Side-chain edits in a nanobody directed at a LytTR family regulator

The nanobody covers a surface formed by a strand, the helix that follows it and nearby loops on its target, a two-component transcriptional regulator of the LytTR family. The patch mixes hydrophobic side chains with polar and charged ones. All structures and outcomes described here are computed predictions, and none has been checked by experiment.

Target sequence: MIQVVIIEDEFNAQNTLSKLLEYTQKDIEIIAKIDSVDKAIQFLKTHTPDLVFMDIELIGGNAFSILDALKNISFKIIFTTAYDDFAIQAIRVDAVDYLLKPIDSDELTACVDRFRVAYKQDKKLKNLEKKVEAFEAKEEQKNLLIKTTQEQHILPLNDIIRCQSDGSYTIFYTADKKIMSARNLKYYENILSDQIFVRVHQSHLVNINYIESIILSNILLKDGEKIPLASRKKSYLKQFLANL

Starting nanobody (VHH) sequence: QVQLVESGGGLVQAGGSLRLSCAASGNIDRILSMGWYRQTPGSQRELVATIAYSRYGNAGNTNYVDSVKGRFTISGDNAKNTVYLQMSSLKPEDTAVYYCNLLSLDEPEGLVYSYWGQGTQVTVSS

Modelled complex:
Amino acid sequence: MIQVVIIEDEFNAQNTLSKLLEYTQKDIEIIAKIDSVDKAIQFLKTHTPDLVFMDIELIGGNAFSILDALKNISFKIIFTTAYDDFAIQAIRVDAVDYLLKPIDSDELTACVDRFRVAYKQDKKLKNLEKKVEAFEAKEEQKNLLIKTTQEQHILPLNDIIRCQSDGSYTIFYTADKKIMSARNLKYYENILSDQIFVRVHQSHLVNINYIESIILSNILLKDGEKIPLASRKKSYLKQFLANL
Amino acid sequence: QVQLVESGGGLVQAGGSLRLSCAASGNIDRILSMGWYRQTPGSQRELVATIAYSRYGNAGNTNYVDSVKGRFTISGDNAKNTVYLQMSSLKPEDTAVYYCNLLSLDEPEGLVYSYWGQGTQVTVSS
Repeated sequence: MIQVVIIEDEFNAQNTLSKLLEYTQKDIEIIAKIDSVDKAIQFLKTHTPDLVFMDIELIGGNAFSILDALKNISFKIIFTTAYDDFAIQAIRVDAVDYLLKPIDSDELTACVDRFRVAYKQDKKLKNLEKKVEAFEAKEEQKNLLIKTTQEQHILPLNDIIRCQSDGSYTIFYTADKKIMSARNLKYYENILSDQIFVRVHQSHLVNINYIESIILSNILLKDGEKIPLASRKKSYLKQFLANL
Repeated sequence: QVQLVESGGGLVQAGGSLRLSCAASGNIDRILSMGWYRQTPGSQRELVATIAYSRYGNAGNTNYVDSVKGRFTISGDNAKNTVYLQMSSLKPEDTAVYYCNLLSLDEPEGLVYSYWGQGTQVTVSS
């Protein structure tokens, strides 16, 4: 039996998902339903489910507050949401999938089937890792999902050179293209600030792997671009780079 | 209504020992876990130790914050709904208010509830 937890603060949504899972999935057991960030953290620190359905927006915080409080996550996550702005979900936790509310039965079944594949592969990989990985850890590739009005972009974090504010929009720069998002730079700063990105100016968020040098009031990037550096950020940036 | 009563706190010199206890009373369908958190003024409560329970009430896995591993031991008395924290080799850094926590499951609906005690002061002098 696959052990499932539902984290959802709206009772009707919680009950609907619970009944949909019980009706459509015969190999699962819902072991807990949790309606707040604090209780979710308490439960997940003491119990290890296989799969968690996690509402992105919760009273008292959001789903990422729960994940930040946990050191090691061994369970798989399916996010649920009423909104389609998922820019960070795949980046932080290698989530299996996401579901838009109201949850469709066929989409739920497809998501759980993708979990079953990932779950089976993880068990095989863990057995192999016990035998082989006496000498090194494997790097995981993190991605950012950017939704525009007409399409979705999945960008590896390492491919993003910088983010620039354009009014209420954010421009993402890669080696070969620019992508404009309907979210402001502060939104992406909050998502990316503990990663390889640093806010260096009110209009600029920069990937530290593309910084070549710091010259007076500018940052020189490896592609030759010069980015303004706020004077108050110079000391912070120096310290941030030294702690890598 | 569930009530948690902590006892066993007090003043102790560094290197000493204390045993905290927490008794749960009231109408509890099923206990998921009991544990100890601690808090210093101006900080959030931090996890110290927890013990998980099976659906049949048997004590299961324990979990500890790294700073207390090897010094603190959590244990439970299932018959009395009581959890203990044996604290050894106490350091001034362990000075805090220690709170008991209980997570319960409402069996008919599967909802999780969290309960907290009033706290007991532990003071470790150098």

Residues are numbered sequentially along each chain, not by an antibody scheme. In the starting model, the binder's CDR3 runs along target Ala32 to Ile34 and reaches Lys39, Gln42 and Phe43 on the helix. CDR1 meets target Phe43, Thr46 and His47, while binder Arg55 and Asp66 form salt bridges with target Glu29 and Lys71, respectively. Each mutant is made from, and compared with, the incumbent, meaning the best design so far.

Tyrosine in place of Gly110, in CDR3, is favored by the calculation, and this mutant becomes the incumbent. The glycine offers only a main-chain hydrogen bond with target Lys33. Tyrosine keeps that bond and also rests against target Ile31 as the pose shifts, so the gain may come from covering more hydrophobic surface.

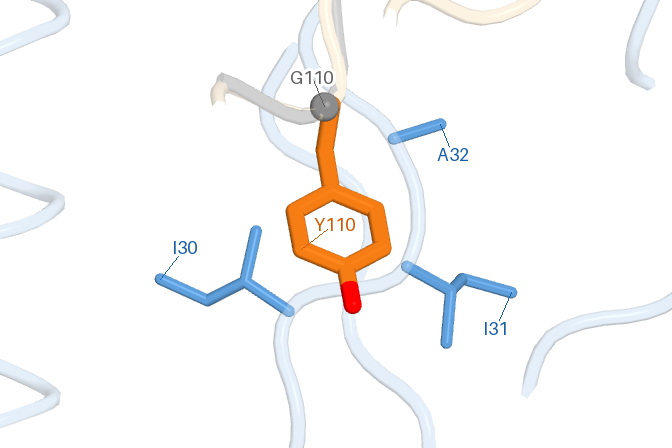
Tyrosine (new side chain, orange) in place of Gly110 (old residue, gray), with target Ile30, Ile31 and Ala32 in blue. Throughout, dashed lines are the polar contacts of just the one model drawn; some don't hold up in repeat predictions, and the text doesn't count them.

Leucine in place of Arg55 in CDR2, together with tyrosine in place of Leu103 in CDR3, gives a large predicted loss. In the incumbent, Arg55 pairs with target Glu29 and Leu103 lies against target Gln42 and Phe43. The mutant cannot be placed reliably on the target. The missing charge, the added bulk or both could be responsible.

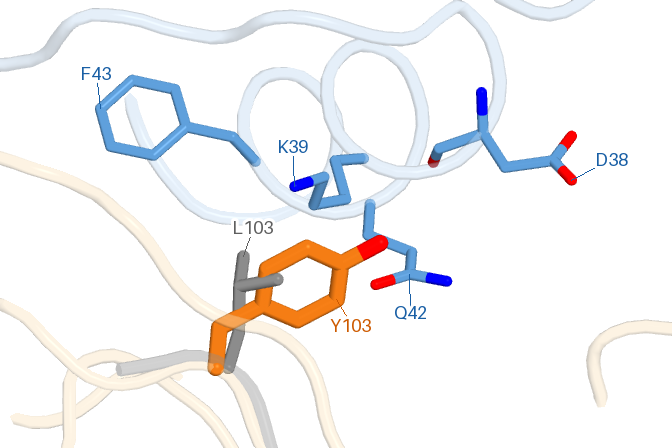
Tyrosine in place of Leu103, overlaid on the earlier pose, with target Asp38, Lys39, Gln42 and Phe43.

Phenylalanine in place of Leu103 is predicted to be strongly deleterious. The leucine's fit against target Gln42 and Phe43 gives way to an uncertain binding mode. Because phenylalanine is also hydrophobic, the likely difficulty is the size or shape of its ring.

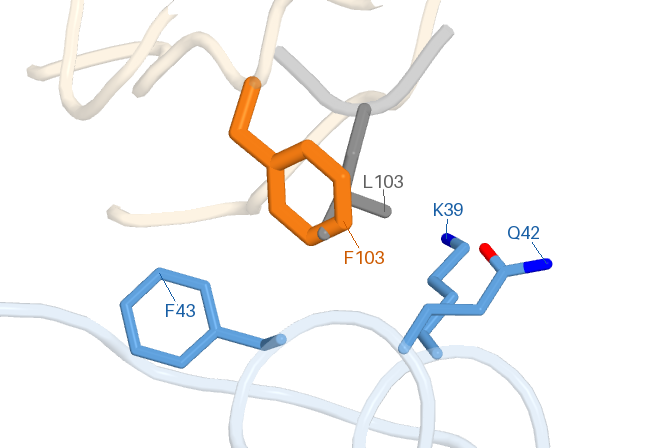
Phenylalanine in place of Leu103, with target Lys39, Gln42 and Phe43.

Glutamine in place of Leu105, in CDR3, is predicted to be neutral and is not retained. Packing against target Ala32 is exchanged for a hydrogen bond to the backbone of target Ile31. The pose moves, and binder Asn63 gains a hydrogen bond to the backbone of target Lys45. These polar contacts may roughly offset the lost packing.

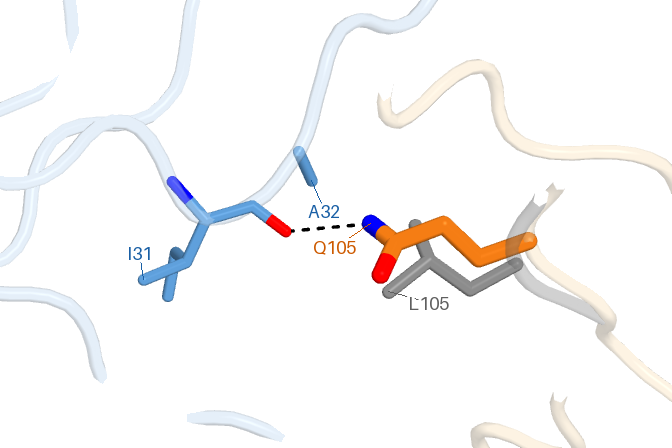
Glutamine in place of Leu105, beside target Ile31 and Ala32.

With proline in place of Tyr110 and methionine in place of Leu111, the modelled interaction gets stronger, and both CDR3 edits are carried forward. In a shifted pose, proline touches the whole stretch from target Ile30 to Lys33, where tyrosine covers Ile31, and the main-chain bond to Lys33 survives. Methionine keeps the leucine's contact with Lys33 and also reaches target Gln14. Proline may stiffen the loop in a shape that suits the strand, but the contributions of the two edits cannot be separated.

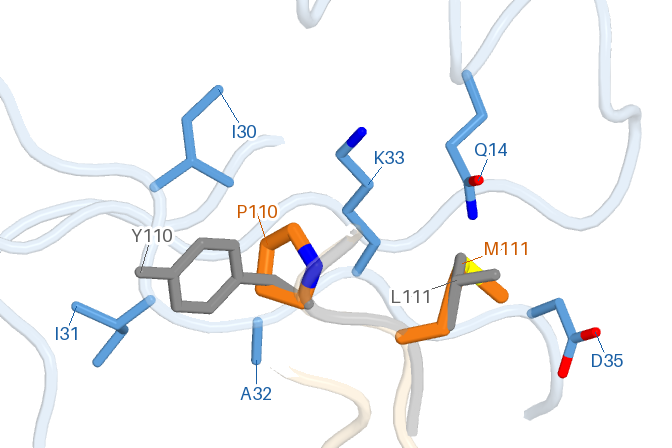
Proline in place of Tyr110 and methionine in place of Leu111, with target Gln14, Ile30 to Lys33, and Asp35.

Tyrosine in place of Leu103, now on its own, is heavily disfavored. No dependable complex emerges once the leucine against target Gln42 and Phe43 is replaced. The tyrosine therefore suffices for a large loss with binder Arg55 intact, which supports the idea that aromatic rings fit poorly here.

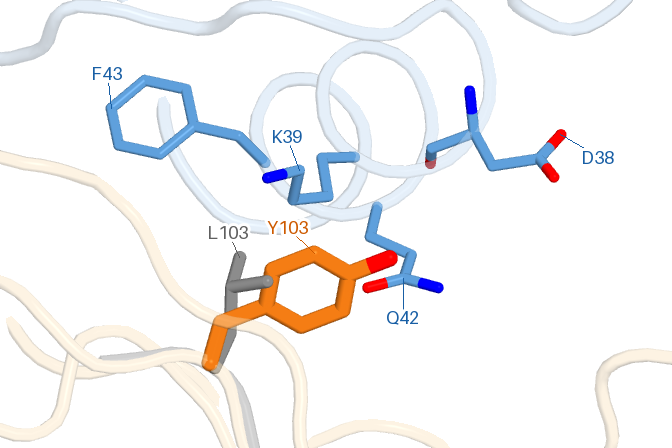
Tyrosine in place of Leu103 as a single edit, overlaid on the earlier pose near target Asp38, Lys39, Gln42 and Phe43.

Isoleucine in place of both Leu32, in CDR1, and Leu103 makes the modelled interaction much weaker. Both leucines touch target Phe43, with Leu32 also meeting His47 and Leu103 meeting Gln42, whereas the mutant has no well-defined placement. Isoleucine matches leucine in size but branches nearer the backbone, so shape probably matters at one or both positions.

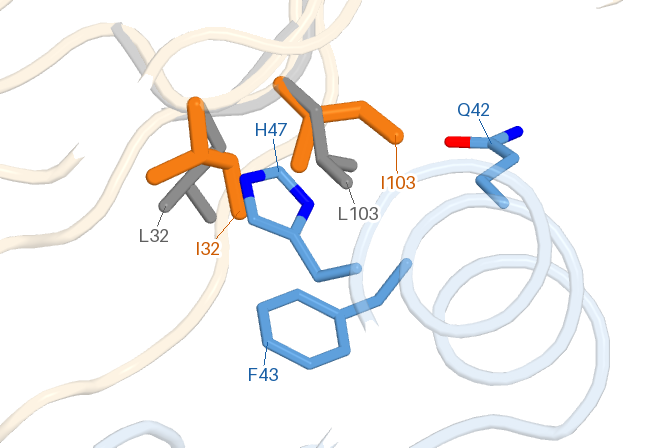
Isoleucine in place of Leu32 and Leu103, overlaid on the earlier pose, with target Gln42, Phe43 and His47.

Tryptophan in place of Ser114, in CDR3, brings a predicted loss. Serine touches target Lys39 and hydrogen-bonds to Gln42, while tryptophan lies against Asp38 and Lys39 without that bond. Binder Ser33, Tyr37 and Thr50 pick up contacts with Gln42, but Thr50 leaves target Thr46. The backbone hydrogen bonds from binder Leu32 to target His47 and from binder Val112 to target Lys39 also disappear, suggesting that the large ring unsettles the wider interface.

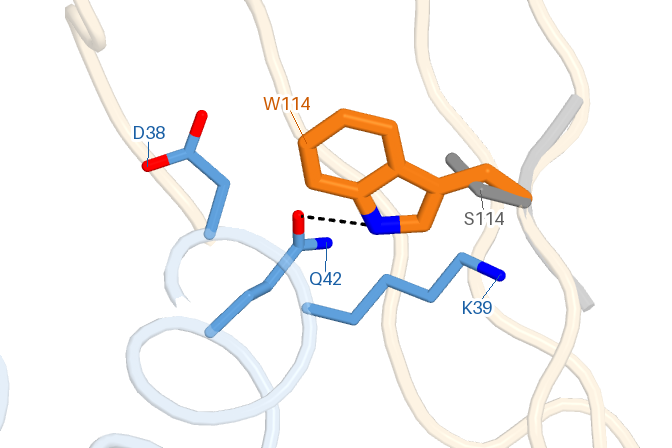
Tryptophan in place of Ser114, with target Asp38, Lys39 and Gln42.

Arginine in place of Tyr113, in CDR3, leaves the prediction essentially unchanged, and the incumbent stays. Either side chain only grazes target Lys39. The pose shifts and the salt bridge between binder Asp66 and target Lys71 opens, which suggests that this pair is dispensable.

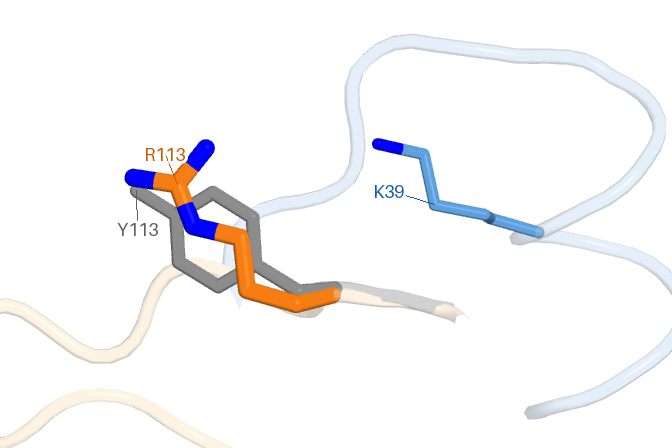
Arginine in place of Tyr113, near target Lys39.

Tyrosine in place of Leu32 is strongly disfavored by the calculation. It retains the leucine's contacts with target Phe43 and His47 and adds a hydrogen bond to the backbone of target Ile31. Elsewhere, binder Leu105 leaves target Ala32 and binder Asp66 loses its salt bridge. Similar losses are tolerated in other mutants, so the contacts do not explain the size of this effect.

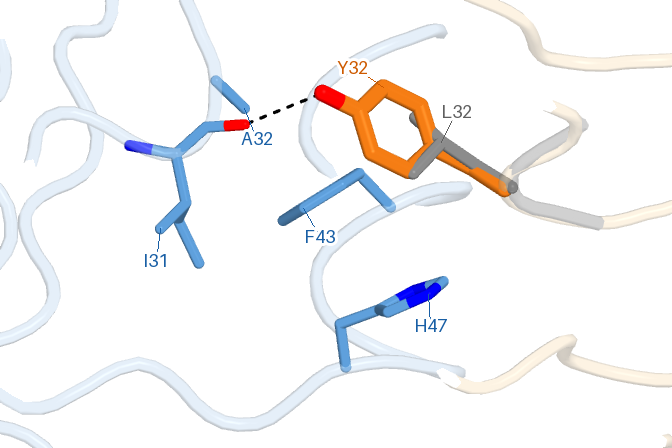
Tyrosine in place of Leu32, with target Ile31, Ala32, Phe43 and His47.

Proline in place of Met111 produces a large predicted loss. Methionine lies against target Gln14 and Lys33, and the proline mutant finds no convincing position on the target. Both neighboring binder residues make main-chain bonds with Lys33, so a proline between them may distort that pairing as well as remove the long side chain.

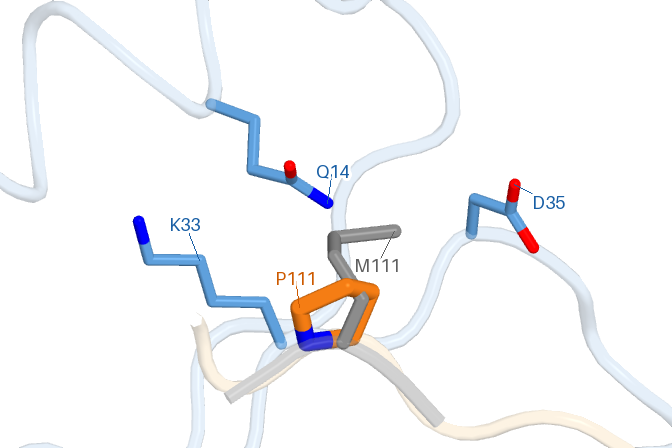
Proline in place of Met111, overlaid on the earlier pose, with target Gln14, Lys33 and Asp35.

With glutamate in place of Val112, in CDR3, the modelled interaction gets far weaker. Valine sits against target Ala32 and Ile34 while its backbone bonds to Lys33 and Lys39. The mutant's arrangement is unresolved, plausibly because burying a charge on this hydrophobic part of the strand is costly.

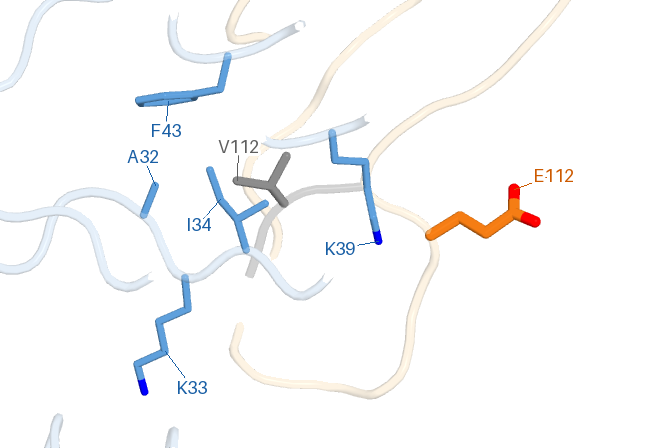
Glutamate in place of Val112, overlaid on the earlier pose, with target Ala32 to Ile34, Lys39 and Phe43.

Phenylalanine in place of Leu32 is predicted to be deleterious. The ring still meets target Phe43 and His47, but the backbone hydrogen bond to His47 is lost, and new contacts of binder Val112 with target Lys39 and Phe43 do not compensate. Tyrosine keeps that bond and is also disfavored, so aromatic bulk is the more likely common cause.

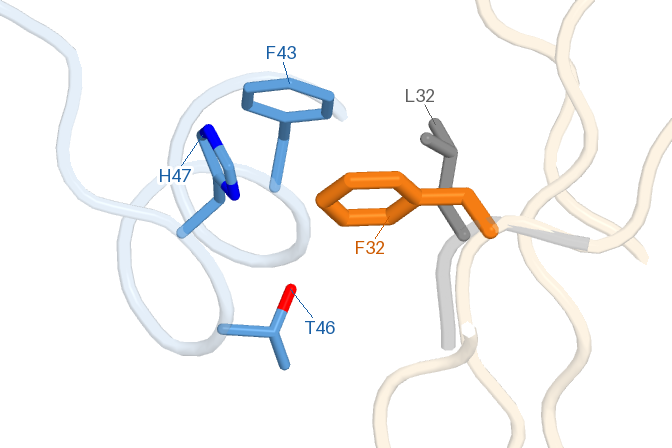
Phenylalanine in place of Leu32, beside target Phe43, Thr46 and His47.

Asparagine in place of Leu105, combined with threonine in place of Val112, is disfavored. Both positions give up contact with target Ala32 and gain hydrogen bonds to the target backbone, asparagine at Ile31 and threonine at Lys33. Binder Leu32 also loses its packing against target His47. The neutrality of glutamine at position 105 casts some suspicion on the threonine, but neither edit is tested alone.

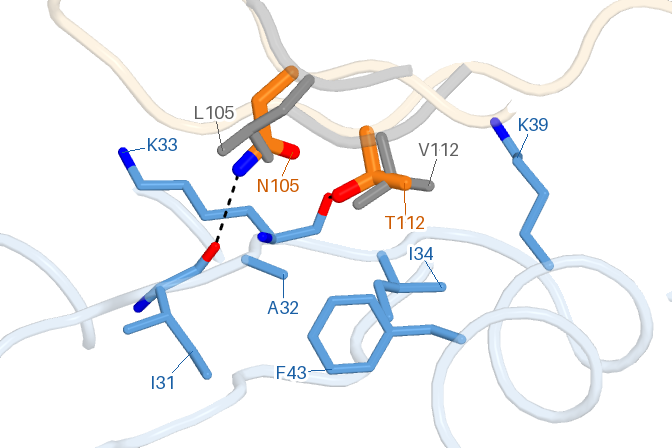
Asparagine in place of Leu105 and threonine in place of Val112, with target Ile31 to Ile34, Lys39 and Phe43.

Glycine in place of Ala52, in CDR2, yields a predicted gain and joins the incumbent. Alanine presses against target Thr46, whereas glycine only brushes Thr46 and His47. Binder Ser33 and framework Tyr37 now hydrogen-bond to target Gln42, and Tyr37 also rests against it. Binder Leu32, Ser33 and Leu105 lose packing against target His47, Thr46 and Ala32, respectively. Removing the methyl group may let the binder settle better on the helix, although the same bonds to Gln42 occur in the disfavored Trp114 mutant and do not guarantee a gain.

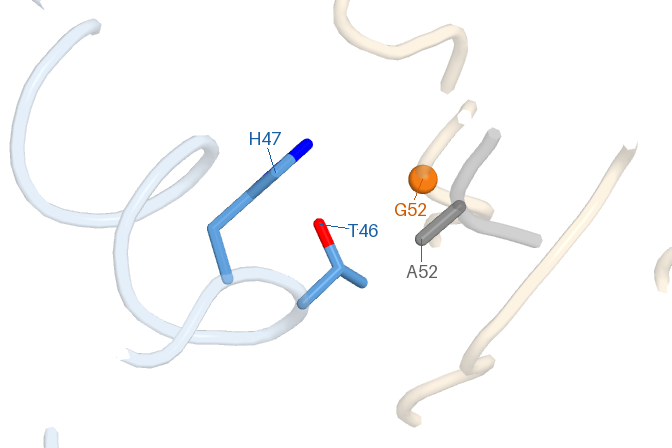
Glycine in place of Ala52, with target Thr46 and His47.

Aspartate in place of Pro110 with glutamate in place of Met111 is predicted to be highly deleterious. In the incumbent, proline contacts target Ile30 and Lys33, and methionine contacts Lys33 and Asp35. The mutant gives no trustworthy model of the complex. Lost packing, a looser loop or repulsion from target Asp35 could outweigh any attraction to Lys33.

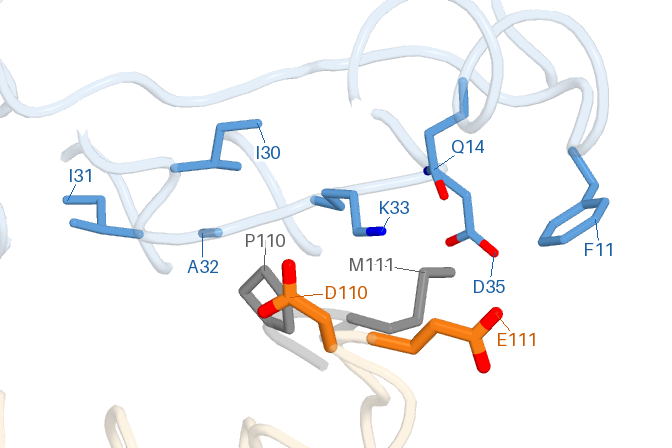
Aspartate in place of Pro110 and glutamate in place of Met111, overlaid on the earlier pose, with target Phe11, Gln14, Ile30 to Lys33, and Asp35.

Tryptophan in place of Tyr56, in CDR2, is neutral in the calculation and is not adopted. Neither ring makes a persistent contact with the target. A close approach between the like charges of binder Lys69 and target Lys71 disappears, without evident benefit.

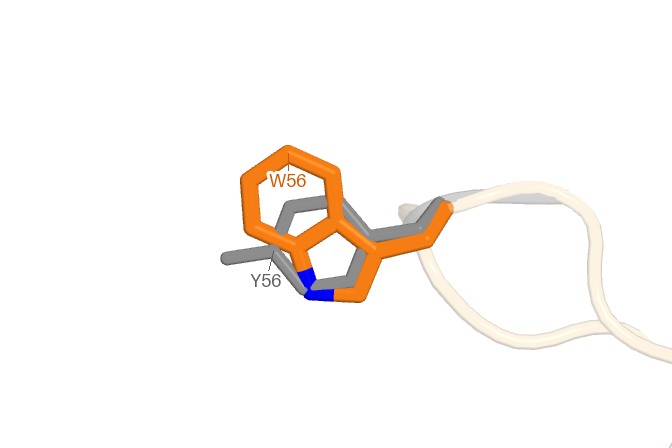
Tryptophan in place of Tyr56, with no target residue near enough to be drawn.

The best design overall carries glycine in place of Ala52, proline in place of Gly110 and methionine in place of Leu111. The calculation strongly favors it over the starting nanobody, and its interface is predicted with confidence.

Final nanobody sequence: QVQLVESGGGLVQAGGSLRLSCAASGNIDRILSMGWYRQTPGSQRELVATIGYSRYGNAGNTNYVDSVKGRFTISGDNAKNTVYLQMSSLKPEDTAVYYCNLLSLDEPEPMVYSYWGQGTQVTVSS

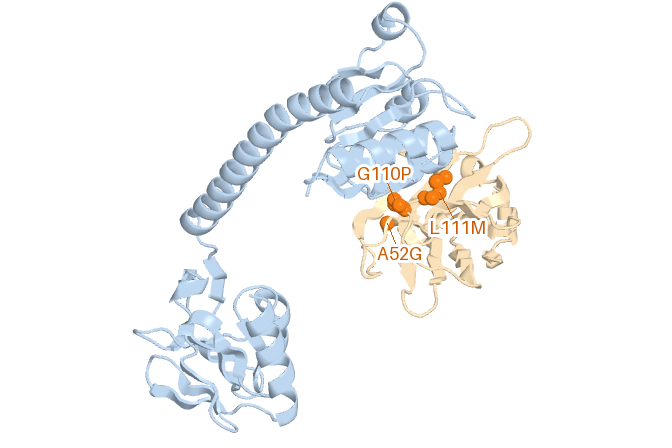
The final complex, with the target in pale blue, the binder in pale orange and the side chains that differ from the start as orange spheres.

The predictions favor a binder that pairs its CDR3 backbone with the target strand at Lys33 and surrounds that pairing with nonpolar side chains. Binder Pro110 and Met111 are favored as a pair, and a small hydrophobic residue, Val112, suits target Ala32 and Ile34. On the helix, target Phe43 is best served by leucines at binder positions 32 and 103. Glycine is preferred to alanine at binder position 52, next to target Thr46, and in that design the polar side chains of binder Ser33, Tyr37 and Asn101 hydrogen-bond to target Gln42.

Within the binder, the calculations argue against aromatic rings at 32 or 103, isoleucine at both together, tryptophan at 114, proline at 111, glutamate at 112, an acidic pair at 110 and 111, and asparagine at 105 combined with threonine at 112. Positions 56, 105 and 113 each tolerate the single edit tried there, with no predicted gain.